The target is an acetyltransferase from Actinomycetes.

Target sequence: MHALDPSALSHESVTFFTAREDGALLGCGALKEIDAQQGEIKSMRTISAARGRGVAALVLTRIVDVARQRRYERLCLETGTEHFFAPARRLYSRNGFTECEPFGDYLPDPNSVFMSRVLNAEG

Starting nanobody, numbered sequentially along the chain: DVQLVESGGGLVQAGGSLRLSCAASGFTFSFYVMYWGRQAPGKGREWVSGINARGTKTAYASSVKGRFTISRDNAKNTLYLQMNNLKPEDTALYYCVKLKSGPRGYDLLNDKYAYWGQGTQVTVSS

In silico complex, binder last:
Amino acid sequence: MHALDPSALSHESVTFFTAREDGALLGCGALKEIDAQQGEIKSMRTISAARGRGVAALVLTRIVDVARQRRYERLCLETGTEHFFAPARRLYSRNGFTECEPFGDYLPDPNSVFMSRVLNAEG
Amino acid sequence: DVQLVESGGGLVQAGGSLRLSCAASGFTFSFYVMYWGRQAPGKGREWVSGINARGTKTAYASSVKGRFTISRDNAKNTLYLQMNNLKPEDTALYYCVKLKSGPRGYDLLNDKYAYWGQGTQVTVSS
Repeated sequence: MHALDPSALSHESVTFFTAREDGALLGCGALKEIDAQQGEIKSMRTISAARGRGVAALVLTRIVDVARQRRYERLCLETGTEHFFAPARRLYSRNGFTECEPFGDYLPDPNSVFMSRVLNAEG
Repeated sequence: DVQLVESGGGLVQAGGSLRLSCAASGFTFSFYVMYWGRQAPGKGREWVSGINARGTKTAYASSVKGRFTISRDNAKNTLYLQMNNLKPEDTALYYCVKLKSGPRGYDLLNDKYAYWGQGTQVTVSS
């Protein structure tokens, strides 16, 4: 797997990311700006055939790098509460994300888990 | 330290209006959902209103809906409550409220999970 480049349509403060191997798409994600201090991770997906190969972690690492370059104080995300979403929650937890209050335009929702990671200024 | 300092309370006739303010410090105000709560004499604490971090969505207790308006100014780290058509039953100590981190459950009324300020007194006379 190669390091991911943002395939940005820099439109409405959203940056898209892909993971590819020999030209084949394995996964994707997006970074949306909430405000000058915060980014939101969105649209994280990995194709079935590429699961278990660290694709999502690679995309997430690239998103974190770009968020640091933009000097965001934290990264945030919304995911589901059901067992189906447990692997996603574990991925984020392993990568320094913890549960948080709803951010941006969200309100509390029993079907949603909100997570965030504080980004260090050093780096 | 989280600090929440309410102001704008006072004595007002029924049917009157007041605007409460809450100056917030010790945390990045724009990151968090904020709430107003109140406690009438001899009663337990009561949730009044909430507003999301960006200020684009609000919620109200049924007893105040249509009369109270929550708002925020993230540039000034300030939360507001506009209270119109006040009634004697609105007499209470009003509090600005922030949940502590780890927001599973929405128990604003439990000090273990929420910061409450010192409060500002609103007294509505008939």

All structures and binding outcomes described here come from computation, and none has been measured.

The first mutant carries R54->Y and Y106->V. In the starting nanobody, our initial template, R54 in CDR2 forms a salt bridge with target D105 and a backbone hydrogen bond with G104, while Y106 in CDR3 rests on target P108. The pair is predicted to impair binding. No reliable complex emerges, so the loss of the charge pair or of the ring against proline is only a possible cause.

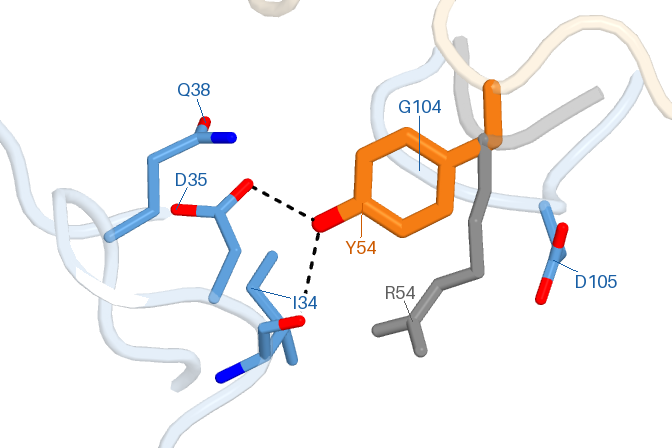
R54->Y near target I34, D35, Q38, G104 and D105, with the old side chain gray, the new one orange and target residues blue. Here and below, any dashes link polar atoms that lie close in one sampled model; the description keeps to bonds found in a majority of the models.

Next come Y32->F and T56->S. Y32 in CDR1 lies against target E101, and T56 in CDR2 hydrogen-bonds to target D105. Predicted affinity is lower, and the mutant's placement is uncertain. Even these conservative mutations remove a hydroxyl and a methyl group, either of which might matter.

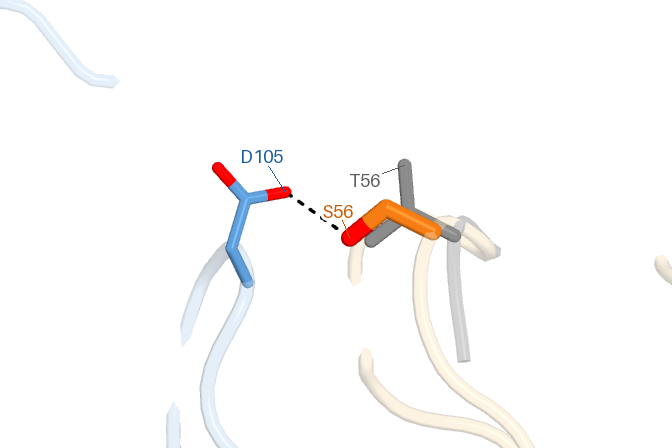
T56->S beside target D105.

T28->N and F31->Y both alter CDR1. T28 grazes target Q37 and E73, while F31 packs against target Q37, Q38, E73 and R74. Predicted binding is essentially unchanged, so the template stays. Y31 gains a hydrogen bond to target E73 but packs less widely, and binder R104 loses its salt bridge to target E99. Gains and losses may cancel.

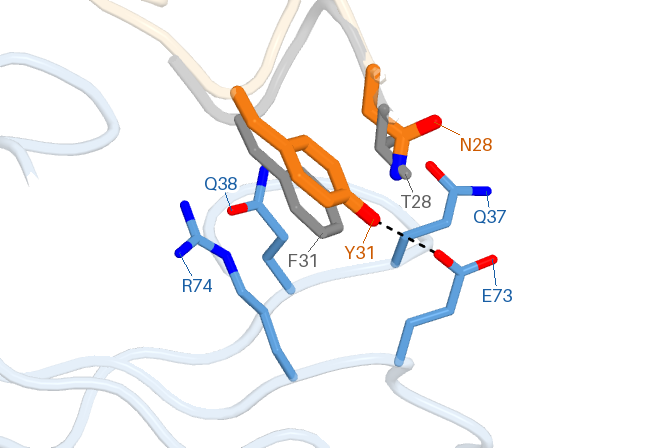
F31->Y and T28->N with target Q37, Q38, E73 and R74.

Y32->R replaces the ring lying on target E101, and P103->M replaces a CDR3 proline that skims target E99. This mutant is predicted to bind worse. Arginine near glutamate looks attractive on paper, but there is no dependable structure to show whether they pair or which mutation is responsible.

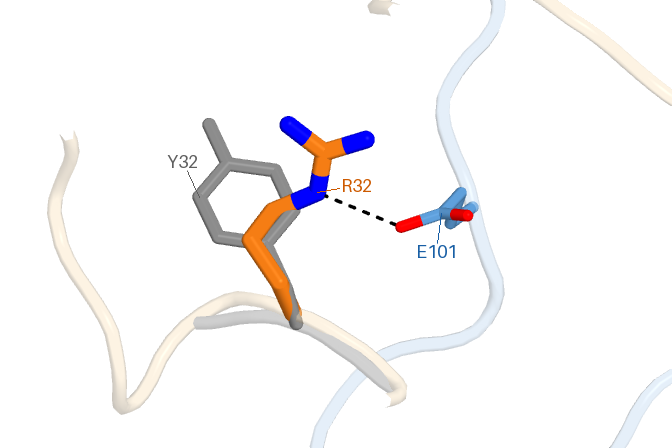
Y32->R beside target E101.

In CDR2, N52->S is combined with K57->N. N52 hydrogen-bonds to the backbone of target D105, and both old residues touch target L107. Predicted affinity is far higher, and this mutant becomes the template. S52 still packs against target D105 and L107, while N57 takes over the backbone hydrogen bond. A smaller residue at 52 may let the target loop settle closer, although the two contributions cannot be separated.

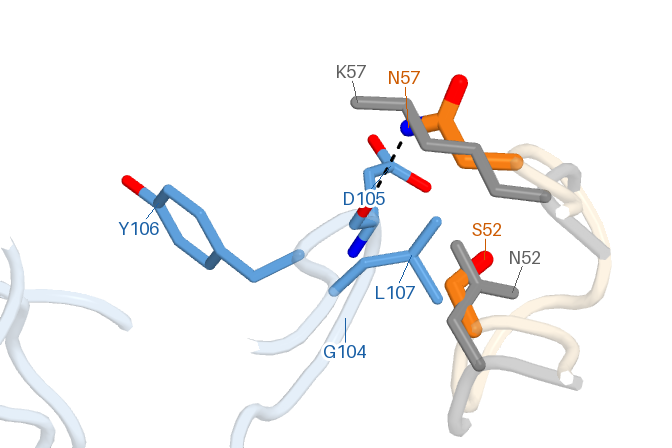
N52->S and K57->N with target G104, D105, Y106 and L107.

K100->G and P103->Y change CDR3 residues that only brush target E101 and E99, respectively. The mutations are predicted to impair binding. G100 remains marginal, and Y103 finds no lasting partner. The contacts explain little, but adding glycine and removing proline could loosen the loop.

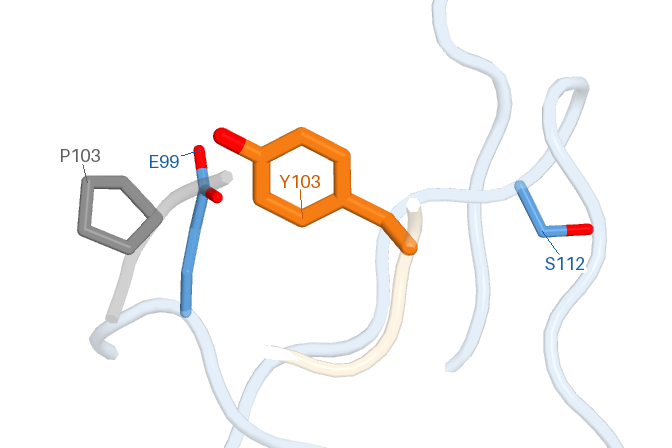
P103->Y near target E99 and S112, with the template overlaid on the mutant's pose.

Two lysines enter with Y32->K and S101->K. Binder Y32 packs against target E101, and binder S101 makes a backbone hydrogen bond to the same glutamate. Predicted affinity is lower. K32 does form a salt bridge with target E101, but K101 loses the hydrogen bond. A new charge pair may not repay the cost of shedding water and giving up existing contacts.

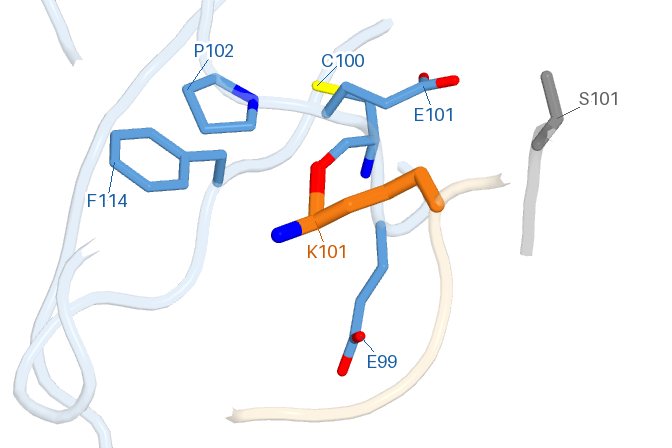
S101->K among target E99, C100, E101, P102 and F114.

Another mutant joins Y32->L, at the contact with target E101, to I51->P, where isoleucine hardly reaches target L107. It is predicted to bind far worse and cannot be placed with confidence. Proline lacks a backbone NH and could distort the start of CDR2, while leucine offers glutamate no polar partner.

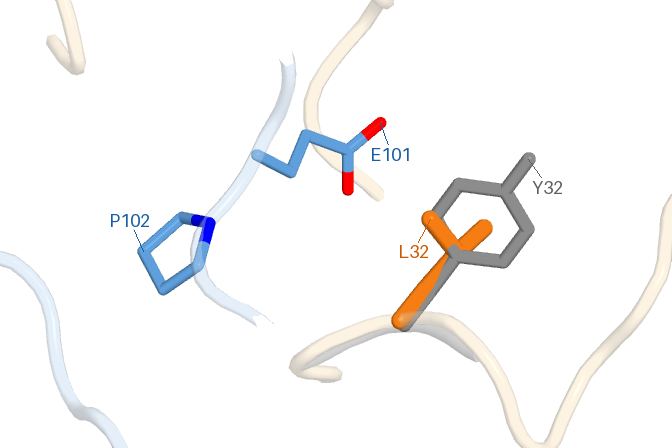
Y32->L beside target E101 and P102.

F31->S replaces the ring on the target patch around Q38 and R74, and N57->R replaces the amide bonded to the backbone of target D105. Predicted affinity is much lower. With no trustworthy pose, we can only infer that serine covers too little surface or that arginine is too long for the backbone bond.

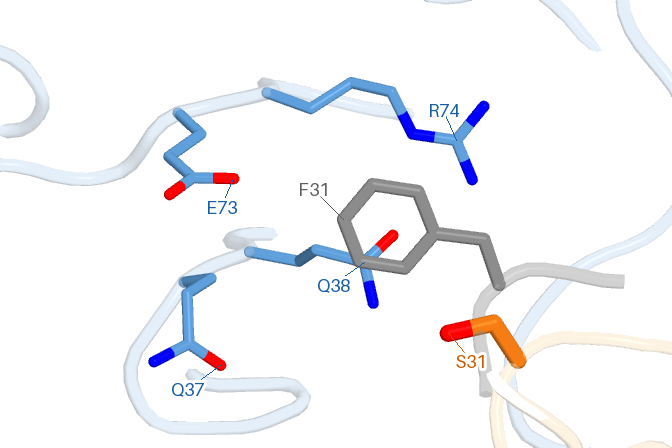
F31->S with target Q37, Q38, E73 and R74.

A59->R and G102->K put long side chains where the binder lightly touches target L107 and E99, respectively. Predicted affinity stays about level, and neither is kept. R59 lies on target L107 and hydrogen-bonds to the backbone of P108, while K102 meets target E99 and C100. Immobilizing flexible side chains may cost as much as these contacts return.

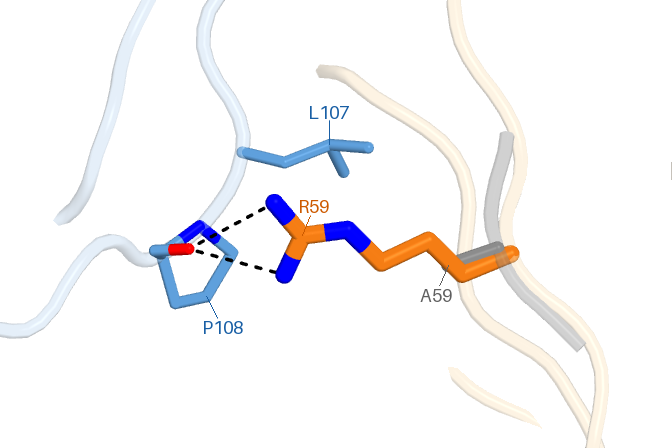
A59->R beside target L107 and P108.

Now consider V33->Y with N57->G. V33 sits against target P102, and N57 engages target D105 and L107. The combination is predicted to impair binding severely, leaving no well-defined complex. Tyrosine may be too large for the valine's place, and glycine has no side chain to supply the hydrogen bond.

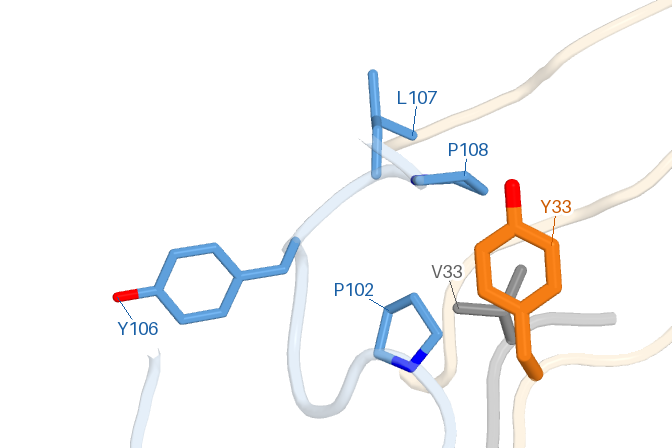
V33->Y with target P102, Y106, L107 and P108.

S52->L and A53->H enlarge neighbors in CDR2. S52 contacts target D105 and L107, while A53 touches target F103 and pairs backbone to backbone with G104. The mutant is predicted to bind much worse. Its geometry is unresolved, but added bulk could plausibly hold the two backbones apart.

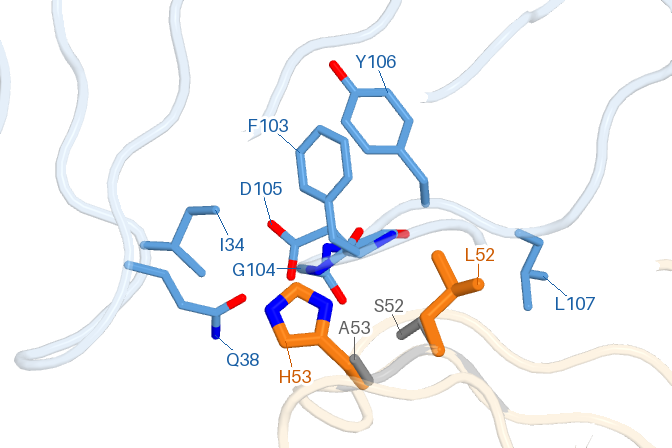
S52->L and A53->H overlaid on the template's pose, near target F103, G104, D105 and L107.

Y35->G removes a ring at the edge of target P108, and S52->E changes the serine against target D105 and L107. Predicted affinity is far lower, with no convincing arrangement of the partners. Glutamate could crowd and repel the target aspartate, and glycine could weaken the support beneath CDR1.

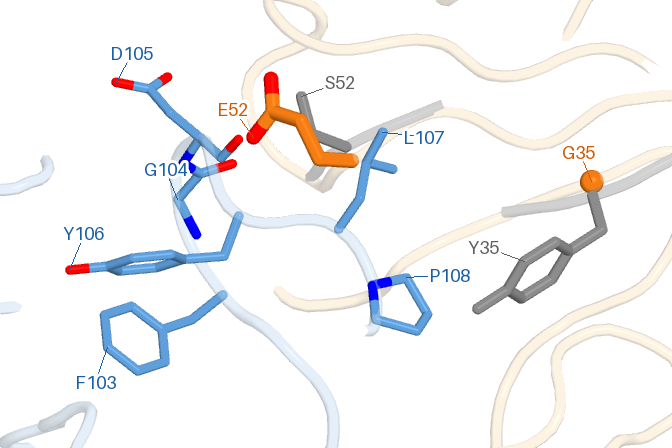
S52->E and Y35->G overlaid on the template's pose, along target F103 through P108.

F31->W and Y35->F exchange one aromatic residue for another at each site. F31 covers target Q37, Q38, E73 and R74, whereas Y35 just reaches target P108. Together they are predicted to improve binding, and both enter the template. W31 packs against target Q38, E73 and R74, keeping a backbone hydrogen bond to R74. F35 now rests on target P108, although binder S52 loses target L107. The broader indole, the less polar ring against proline, or both may account for the gain.

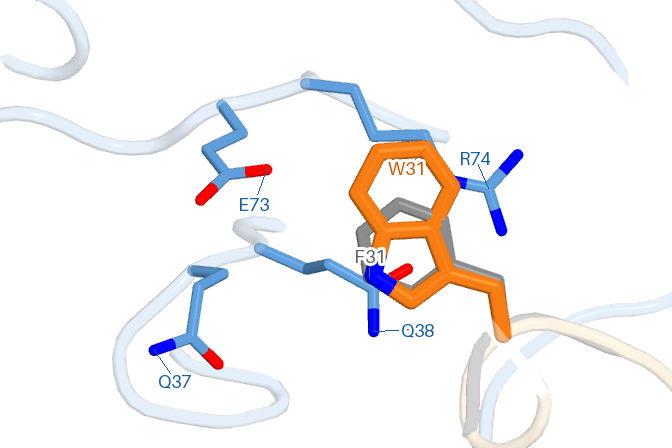
F31->W with target Q37, Q38, E73 and R74.

R54->H is paired with L99->Q. In this template, R54 touches target I34 and G104 and forms its salt bridge with D105, while L99 leans on target E101. The result is a far lower predicted affinity. H54 keeps the backbone bond to target G104 and adds a hydrogen bond to D35, but the salt bridge disappears. Q99 still meets target E101, and binder Y106 loses contact with target P102. The missing charge pair is a likely cause, consistent with the earlier R54->Y mutant, though neither isolates it.

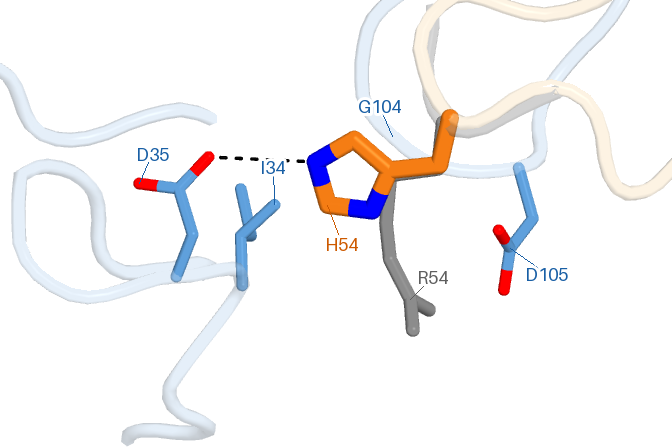
R54->H with target I34, D35, G104 and D105.

Y32->S and I51->M revisit the tyrosine against target E101 and the isoleucine on the fringe of target L107. This mutant is predicted to bind better and becomes the template. S32 hydrogen-bonds to target E101, while M51 remains peripheral. Binder S101 gives up its hydrogen bonds to that glutamate, and binder A53 loses target F103. A short hydroxyl side chain may suit the glutamate better than the larger residues tried at 32, though methionine could also contribute.

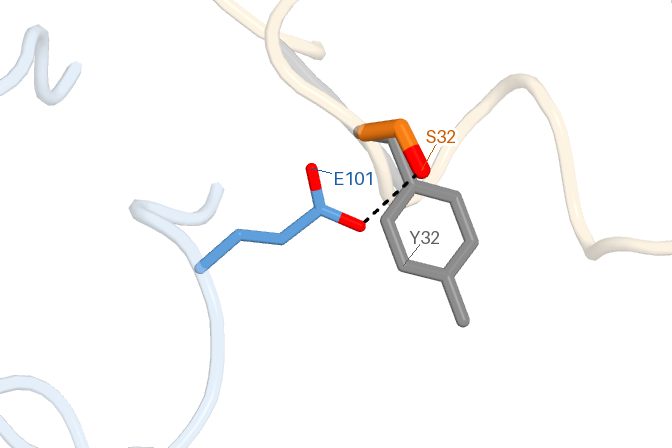
Y32->S beside target E101.

S52->F and T56->W introduce rings at two positions that contact target D105, with T56 supplying a hydrogen bond. They are predicted to impair binding greatly. No credible pose is found, but two bulky groups would probably crowd the aspartate while removing its hydroxyl partner.

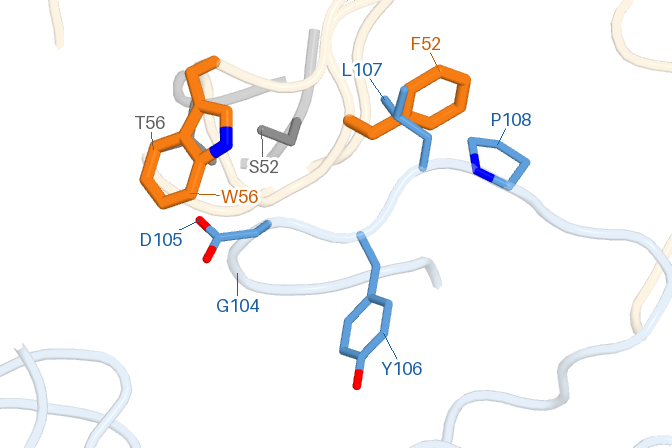
S52->F and T56->W overlaid on the template's pose, along target G104 through P108.

T58->I changes a residue in glancing contact with target L107, and S101->A changes one that now has no persistent target partner. Predicted binding hardly moves, and the template is retained. Neither new side chain gains a contact, which probably explains the indifference, although binder R104 loses a backbone hydrogen bond to target E99.

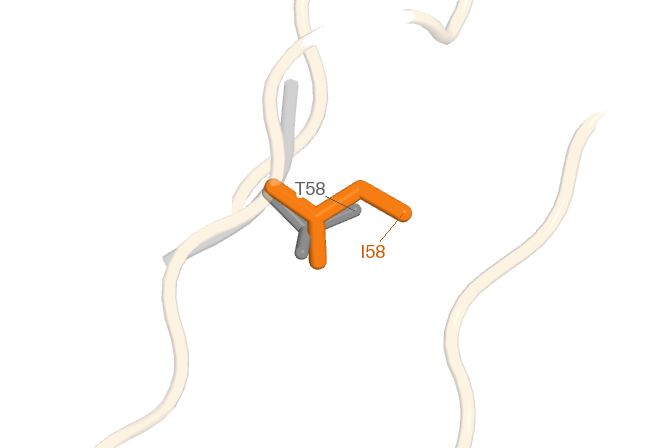
T58->I, with no target residue near enough to be drawn.

The best design carries F31->W, Y32->S, Y35->F, I51->M, N52->S and K57->N. It is predicted to bind far better than the starting nanobody, and its interface is modelled with confidence.

Final sequence: DVQLVESGGGLVQAGGSLRLSCAASGFTFSWSVMFWGRQAPGKGREWVSGMSARGTNTAYASSVKGRFTISRDNAKNTLYLQMNNLKPEDTALYYCVKLKSGPRGYDLLNDKYAYWGQGTQVTVSS

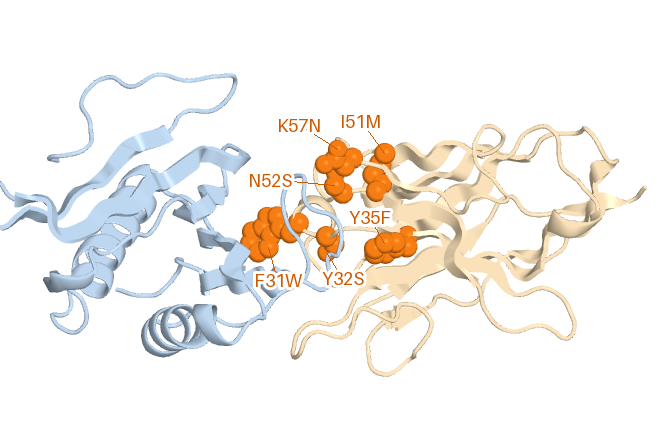
The final complex, with the target pale blue, the binder pale orange and side chains that differ from the start as orange spheres.

The predictions favor a CDR2 fitted closely to the target loop from G104 to L107. That means small residues at binder positions 52 and 53, arginine at 54 and threonine at 56 to engage target D105, and asparagine at 57 to reach that aspartate's backbone. Binder A53 and R54 also hydrogen-bond through their backbones to target G104.

In CDR1, they favor a large aromatic at 31 against target Q38, E73 and R74, serine at 32 for target E101, valine at 33 on target P102, and phenylalanine at 35 on target P108. CDR3 completes the modelled interface: K98 forms a salt bridge with target E101, L99 packs against that same residue, R104 meets target E99 and V113, and binder Y106 lies on target P108.

Because the mutations come in pairs, these individual preferences remain inferences. The predictions argue against bulk or negative charge beside target D105, against giving up binder R54 or N57, and against introducing glycine or proline in or next to the binding loops. Extra positive charges and extra contacts at the rim bring no predicted gain in these mutants.